Mutating a minibinder against a cupin type-2 domain-containing protein

The target, a cupin type-2 domain-containing protein: MDIIKNGAKPTAEGPADYFTGSVAINAPFQASEPARVGGATVSFQPAARTAWHTHPLGQTLIVTEGEGLVQEWGKEAQVISKGDIIWIRPGVKHWHGASSTCAMTHIAIAESLEGKAVDWLEHVSDEQYPQ

The starting minibinder, 92 residues long: SIWALLLPLMLMAMFGFPGVSPELRAELRRARRSGGGREARRLEREVRRQERRQARANYAELEEIERNVAEDDPEARRQVANLKRHFARYLR

Co-folded model of the target and the binder:
């Protein structure tokens, strides 16, 4: 059994290739085979967000603090808040991040398919981002 | 700490190789939507070459990290093994 203690590992900055704004990544974990699940705690400053992306086996988000947004391509953005669980189906193009006025933290959990957990697409422009 | 050394490698395993990828992958996606063919295959080979180069460097780094992991740190040992297996996929 592994306990991923909050604060026991260094904080990483979310890479600019995949995020807009200030993003912190903490407590990463990756299961050993035959499991293929991995995840981390991700903290977004106001207006910070992921690029558009897909997950070959889907993604679970668990909001632990603050207020955020999630949006499927072609649909309206939806507000998510502490305690919400979000399931994004395999292949669904989406993004998530903080609202324009409130920071947000969530746990992200995804599975790898043949070594890949995510397909990154374009950044979410300021015009696409809801105000 | 050993986790400071592992963290960048864990991020590459989770998110992909940031220095390799976003614009080239976007070009590849566009080429595939336009019918694929020679241009798509050329871009695929270039992506795979860059991924393999980074994965080889990461695997070599993990072998060095492995020699320094304390014997009584089973979480770190498991993460090294997981990451070695992950990057080895690119080296076949």
């Amino acid at each position: 059994m592994d306990i991923i203690k909050n604060g026991a590992k260094p904080t990483a900055e979310g890479p600019a290739d995949y995020f807009t704004g200030s993003v912190a990544i903490n407590a990463p974990f990756q299961a050993s085979e035959p499991a293929r699940v991995g995840g981390a705690t991700v903290s977004f400053q106001p207006a910070a967000r992921t690029a558009w992306h897909t997950h070959p086996l889907g993604q679970t988000l668990i909001v632990t603090e603050g207020e955020g947004l999630v949006q499927e391509w072609g649909k309206e953005a939806q507000v998510i808040s502490k305690g919400d669980i979000i399931w994004i189906r395999p292949g669904v193009k989406h993004w998530h991040g903080a609202s324009s006025t409130c920071a947000m933290t969530h746990i992200a959990i995804a599975e790898s398919l043949e070594g890949k957990a995510v397909d990154w697409l374009e950044h979410v422009s300021d015009e696409q981002y809801p105000q | 700490s050993i986790w400071a050394l592992l963290l960048p490698l864990m991020l590459m395993a989770m998110f992909g190789f940031p220095g390799v990828s976003p614009e080239l992958r976007a070009e590849l996606r566009r080429a595939r939507r336009s019918g694929g063919g020679r241009e798509a295959r050329r871009l695929e080979r270039e992506v795979r070459r860059q991924e393999r180069r980074q994965a080889r460097a990461n695997y070599a780094e993990l072998e060095e990290i492995e020699r320094n992991v304390a014997e009584d740190d089973p979480e770190a040992r498991r993460q090294v093994a997981n990451l070695k297996r992950h990057f080895a996929r690119y080296l076949r």

The site combined a largely nonpolar patch with charged loops around it. Binder helix 1 lay across the patch, which included target Ala12, Tyr18, Ile25, Pro28, Gly39 and Trp120. Helix 4 met the more polar surroundings: target Asp2 and Lys9, the loop from Gln30 to Glu33, and the loop around Gly115.

All structures were computed, and each verdict on whether binding rose, fell or held steady came from calculation rather than experiment. Each round applied several mutations to the incumbent, the best design so far, so individual effects could only be inferred. Mutations always refer to the binder, as do residues not identified as the target's.

1. M10Y/R29L/E75Y came out behind the starting design in the prediction. Tyr10 kept the contact with target Pro28 and added target Phe29, while Leu29 still rested against target Leu121. On helix 4, Tyr75 reached target Asp2 but replaced a salt bridge to target Lys9 with a hydrogen bond. Giving up that charge pair may have been costly, although Arg89 also let go of target Glu114 and Gly115.

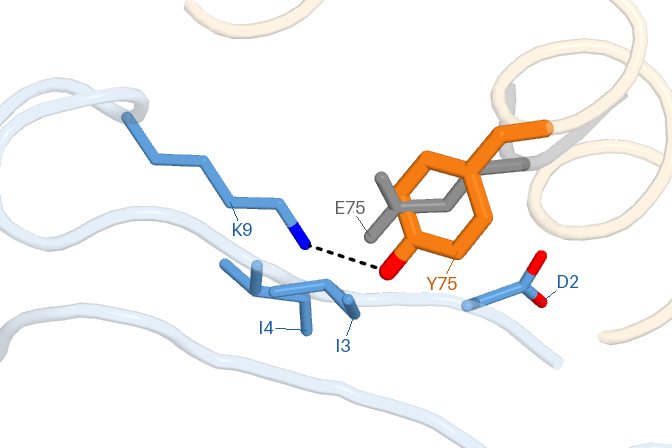
E75Y, with the old side chain in gray, the new one in orange, and target Asp2, Ile3, Ile4 and Lys9 in blue. The close-ups each come from a single predicted structure, whose polar contacts are dashed; only those that persist from model to model count as bonds in the text.

2. W3D/M10V/P22R finished level with the incumbent in the prediction and was not kept. Asp3 formed a salt bridge with target Lys9, and Arg22 formed one with target Asp17, where the old residues had only made packing contacts. Val10 stayed against target Pro28, though Leu7 lost it. Exposed charges are already well solvated by water, which may be why pairing them brought no net gain.

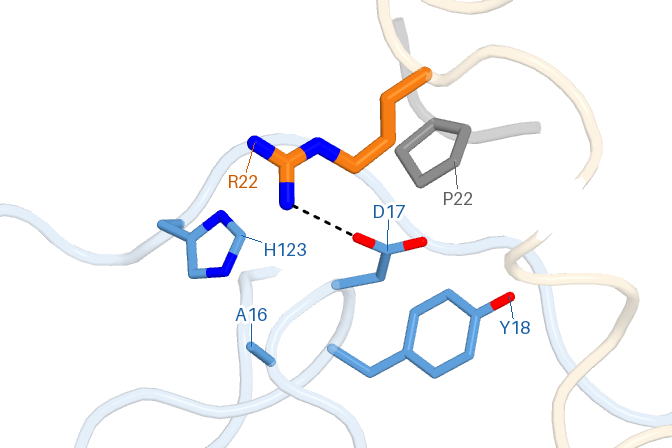
P22R beside target Ala16, Asp17, Tyr18 and His123.

3. M14T/F15V/G19K came out far behind in the prediction. The ring of Phe15 had nestled among target Tyr18, Ile25 and Trp120, whereas valine retained only the backbone hydrogen bond to that tryptophan. Thr14 still met target Gly39, and Lys19 found no stable partner. Lost nonpolar packing was a likely cause, and the beta-branched threonine and valine may also have suited helix 1 poorly.

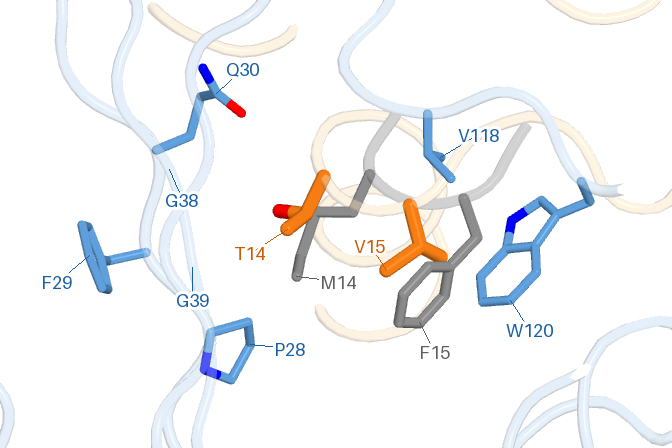
F15V and M14T with target Pro28, Gly38, Gly39, Val118 and Trp120.

4. With G16S/E51N/Q79K, the design fell behind in the prediction. Ser16 gained a hydrogen bond to the backbone of target Ala117, but Asn51 gave up the salt bridge to target Lys116, and Lys79 only grazed the surface. The new bond evidently did not compensate. One possibility is that the loop after helix 1 needed glycine, which adopts backbone angles that other residues resist.

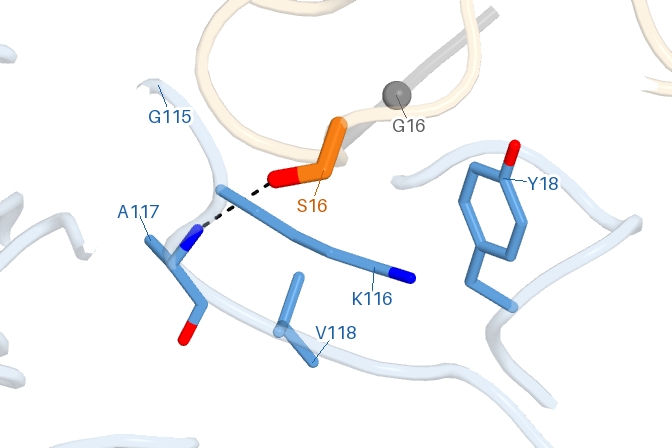
G16S near target Tyr18, Lys116, Ala117 and Val118.

5. L11Q/P18K/N82E landed far behind the incumbent in the prediction. Leu11 had covered target Ala12 and Ile25; glutamine left them for target Pro15 and a hydrogen bond to the backbone of target Glu13. Glu82 lost the hydrogen bonds that asparagine had made to target Gln30 and Ser32, while Lys18 remained peripheral. Both binding helices were thus disturbed, one losing a nonpolar anchor and the other a hydrogen-bond donor, and either could have mattered.

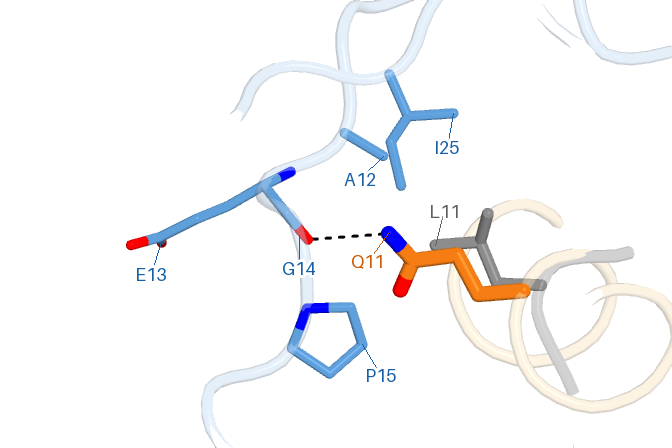
L11Q alongside target Ala12, Glu13, Pro15 and Ile25.

6. For G16V/E75D/Q79E, the prediction put the design far behind. Val16 gained contact with target Val118 and a backbone hydrogen bond to target Tyr18. However, Asp75, a methylene shorter than glutamate, no longer bridged to target Lys9, and Glu79 made no lasting contact. The result echoed rounds 1 and 4, suggesting a cost from breaking that bridge, replacing the loop glycine, or both.

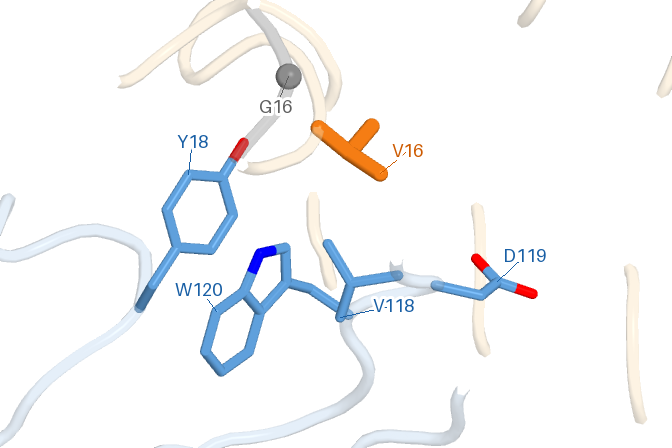
G16V with target Tyr18, Val118, Asp119 and Trp120.

7. M10L/P18K/R29F came out behind in the prediction. Leu10 held on to target Pro28, Lys18 stayed at the margin, and Phe29 added target Lys93 to its contact with target Leu121. These local contacts did not explain the setback. Elsewhere, Phe15 lost target Tyr18, so removing the rigid Pro18 may have unsettled the end of helix 1.

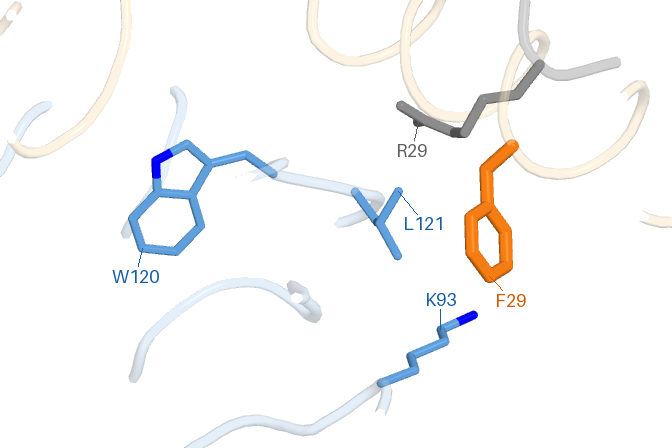
R29F next to target Lys93, Trp120 and Leu121.

8. L11M/R25M/E51D drew level in the prediction, leaving the incumbent in place. Unlike glutamine in round 5, Met11 preserved the contacts with target Ala12 and Ile25, and it also reached target Pro15, consistent with a preference for a nonpolar side chain here. Asp51 lost the salt bridge to target Lys116, while Met25 removed a positive charge from near that same lysine. The lost attraction and relieved repulsion may have cancelled.

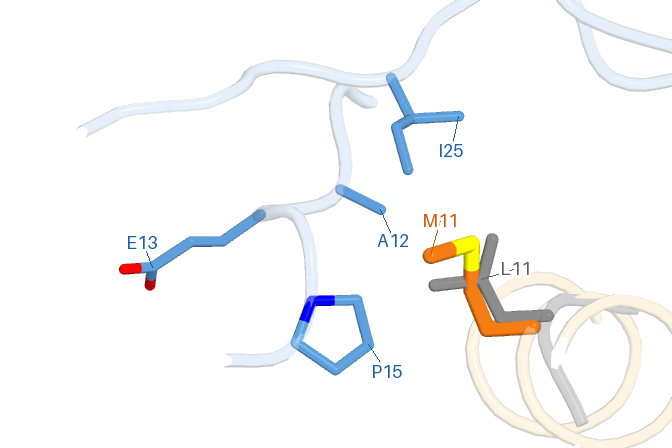
L11M with target Ala12, Glu13, Pro15 and Ile25.

9. L7Y/M14N/E75N ended up behind in the prediction. Tyr7 exchanged target Ala12 for target Lys9, and Asn14 added a hydrogen bond to the backbone of target Gly39. Neutral Asn75 could not keep the salt bridge to target Lys9. Leu11 also lost target Ala12 and Phe15 stopped packing against target Trp120, so a poorer seating of helix 1 may have contributed.

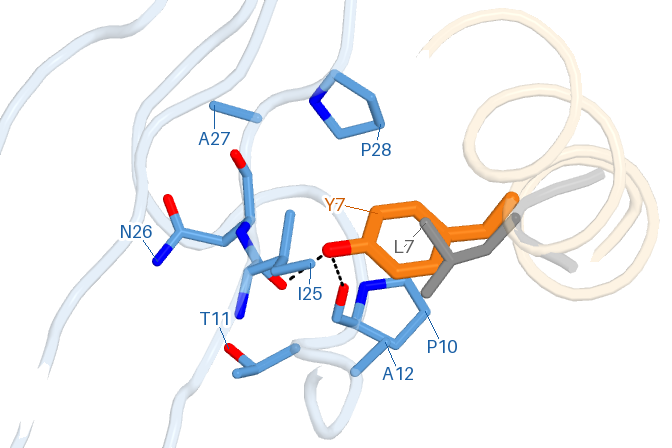
L7Y among target Pro10, Ala12, Ile25 and Pro28.

10. A4E/M10Q/M14L came out ahead in the prediction and became the incumbent. Where Met14 had met only target Gly39, Leu14 covered target Pro28, Gly38 and Gly39. Glycines leave a strand's surface open, and a branched nonpolar side chain plausibly filled that space well. Gln10 stayed against target Pro28 and added a hydrogen bond to its backbone, while Glu4 settled onto target Pro10. No variant separated these contributions, and all three mutations were carried forward.

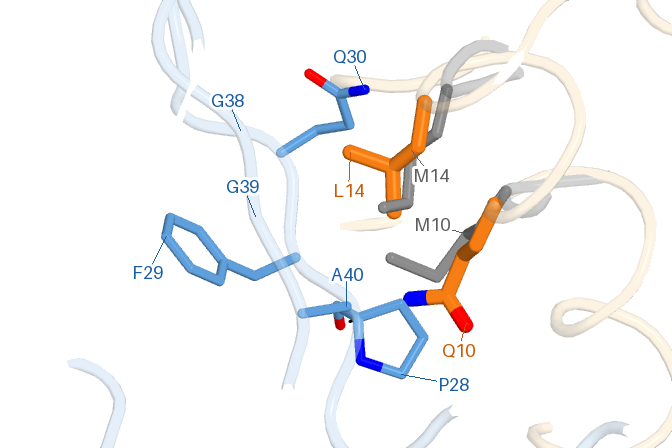
M14L and M10Q with target Pro28, Phe29, Gln30, Gly38 and Gly39.

11. P22K/H86Q/R89Y moved ahead of the new incumbent in the prediction, and all three mutations were kept. Pro22 had by then no stable contact, whereas Lys22 paired with target Asp17. Gln86 preserved histidine's hydrogen bond to the backbone of target Gly115. Arg89, which in the incumbent bridged to target Glu33, gave way to a tyrosine lying against target Glu114 and Gly115, and Leu83 gained target Gln30. Closer packing along helix 4 may have helped, since a similar bridge from position 22 had brought no net gain in round 2.

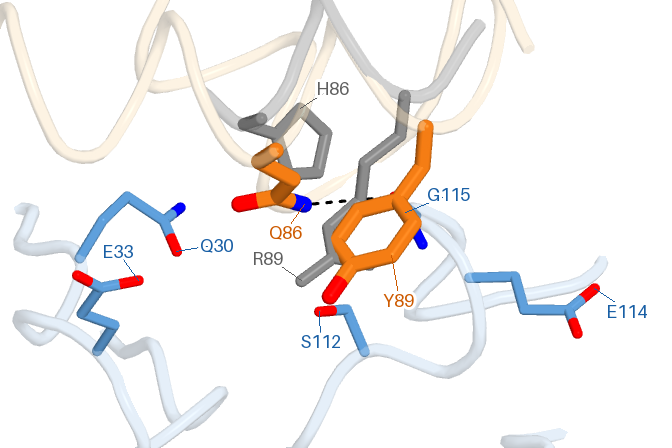
H86Q and R89Y near target Glu33, Ser112, Glu114 and Gly115.

12. G36R/Q79E/R85N was about even with the incumbent in the prediction and was set aside. Position 36 made no steady contact before or after. Glu79 lost a hydrogen bond to the backbone of target Gln30, and Asn85 still touched target Glu33 but without a salt bridge. Those interactions appeared dispensable, although a regained hydrogen bond from Asn82 to target Ser32 may have offset their loss.

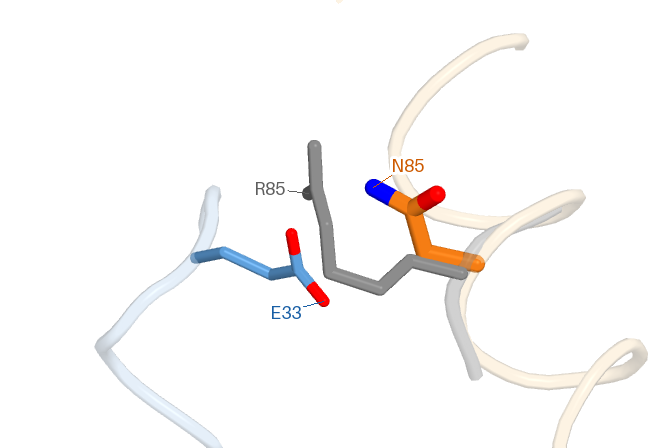
R85N beside target Glu33.

13. Q10R/F17L/Y90F slipped behind in the prediction. Arg10 kept glutamine's contacts with target Pro28 and added a backbone hydrogen bond to target Gln30. Leu17 lost the backbone hydrogen bond to target Tyr18. Phe90 remained against the target's loop but, lacking tyrosine's hydroxyl, could no longer bond to the backbone of target Gly115. Either lost bond, or the new charge at position 10, could have been responsible.

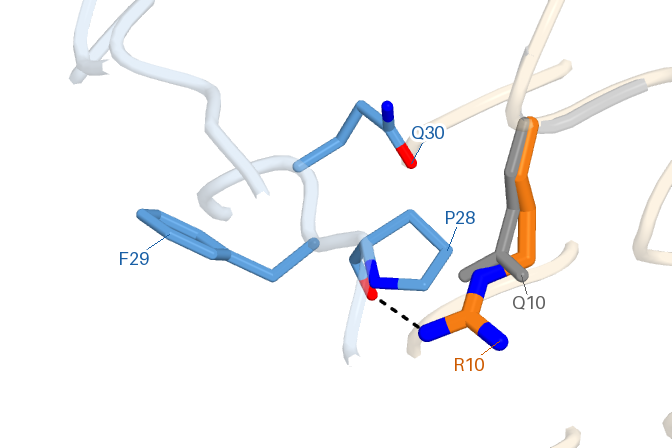
Q10R with target Pro28, Phe29 and Gln30.

14. L7A/F15L/K22Q came out level in the prediction, so the incumbent stayed. Ala7 no longer reached target Pro10 and Ala12, and Gln22 lost the bridge to target Asp17. Leu15 kept target Tyr18 and the backbone bond to target Trp120, and gained target Pro15, but shed the ring's other packing. The contacts did not explain why so much loss was tolerated. Compared with valine in round 3, leucine's longer reach and better fit to a helix may have sufficed.

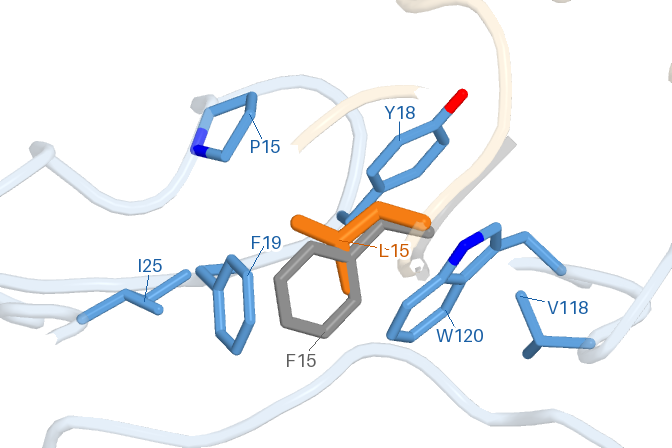
F15L among target Pro15, Tyr18, Phe19, Ile25 and Trp120.

15. K22R/Q79M/Y89S roughly tied in the prediction and was not adopted. Arg22 maintained the bridge to target Asp17, and Met79 lay against target Gln30 instead of hydrogen bonding to it. Ser89 kept target Glu114 but lost target Gly115, while Gln10 gained a hydrogen bond to target Gln30. An aromatic ring at position 89 therefore seemed optional, a caution against crediting it alone for round 11.

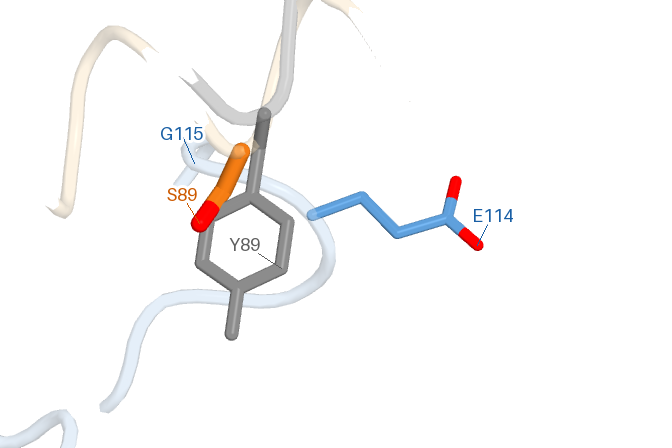
Y89S next to target Glu114 and Gly115.

16. L7K/F17L/R25Y came out neither ahead nor behind in the prediction, and the incumbent stood. Lys7 retained leucine's contacts with target Pro10 and Ala12, presumably through its hydrocarbon stem, and Tyr25 only brushed target Lys116. Leu17 again lost the backbone bond to target Tyr18. Its tolerance here pointed toward Q10R or Y90F as the likelier cause of the setback in round 13.

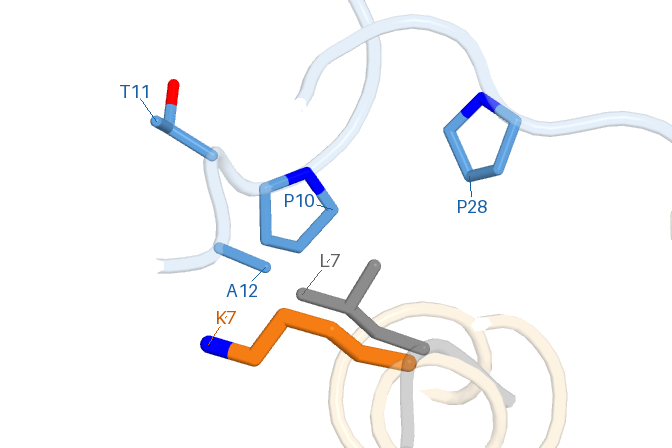
L7K with target Pro10, Thr11, Ala12 and Pro28.

The best design overall came from round 11. It carried A4E/M10Q/M14L/P22K/H86Q/R89Y, came out ahead of the start in the prediction, and had a confidently modelled interface.

Its sequence: SIWELLLPLQLMALFGFPGVSKELRAELRRARRSGGGREARRLEREVRRQERRQARANYAELEEIERNVAEDDPEARRQVANLKRQFAYYLR

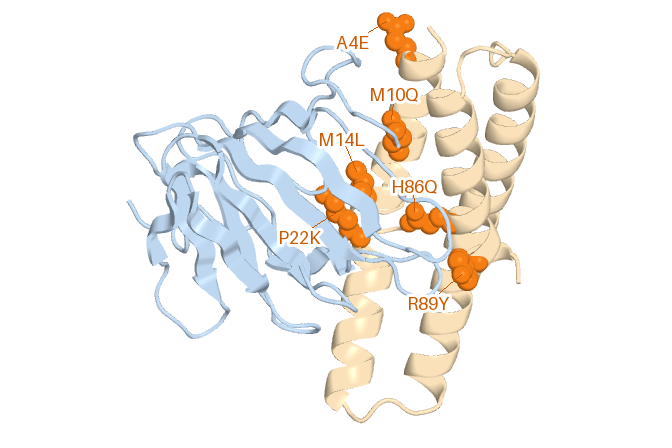
The whole final complex, with the target in pale blue, the binder in pale orange, and side chains that differ from the start as orange spheres.

Against this target, the predictions favored a nonpolar face on helix 1. That meant leucine or methionine at position 11 over target Ala12 and Ile25, leucine at 14 over target Gly38 and Gly39, and phenylalanine or leucine at 15 beside target Tyr18. Around this core, they favored side chains that hydrogen bond to the target's exposed backbone: Gln10 to target Pro28, Asn82 to target Gln30, and Gln86 and Tyr90 to target Gly115. Among the charge pairs, Glu75 with target Lys9 had the most consistent support, whereas positions 22, 85 and 89 tolerated quite different side chains.

The predictions disfavored designs with polar residues at 11 or 14, valine at 15 or glutamate at 82, as well as every design that replaced Gly16, Pro18, Arg29 or Glu75. Because the mutations came in groups, these are tendencies rather than isolated effects. On the whole, the predictions favored keeping the nonpolar core and its adjoining loop intact over adding charge pairs at the rim.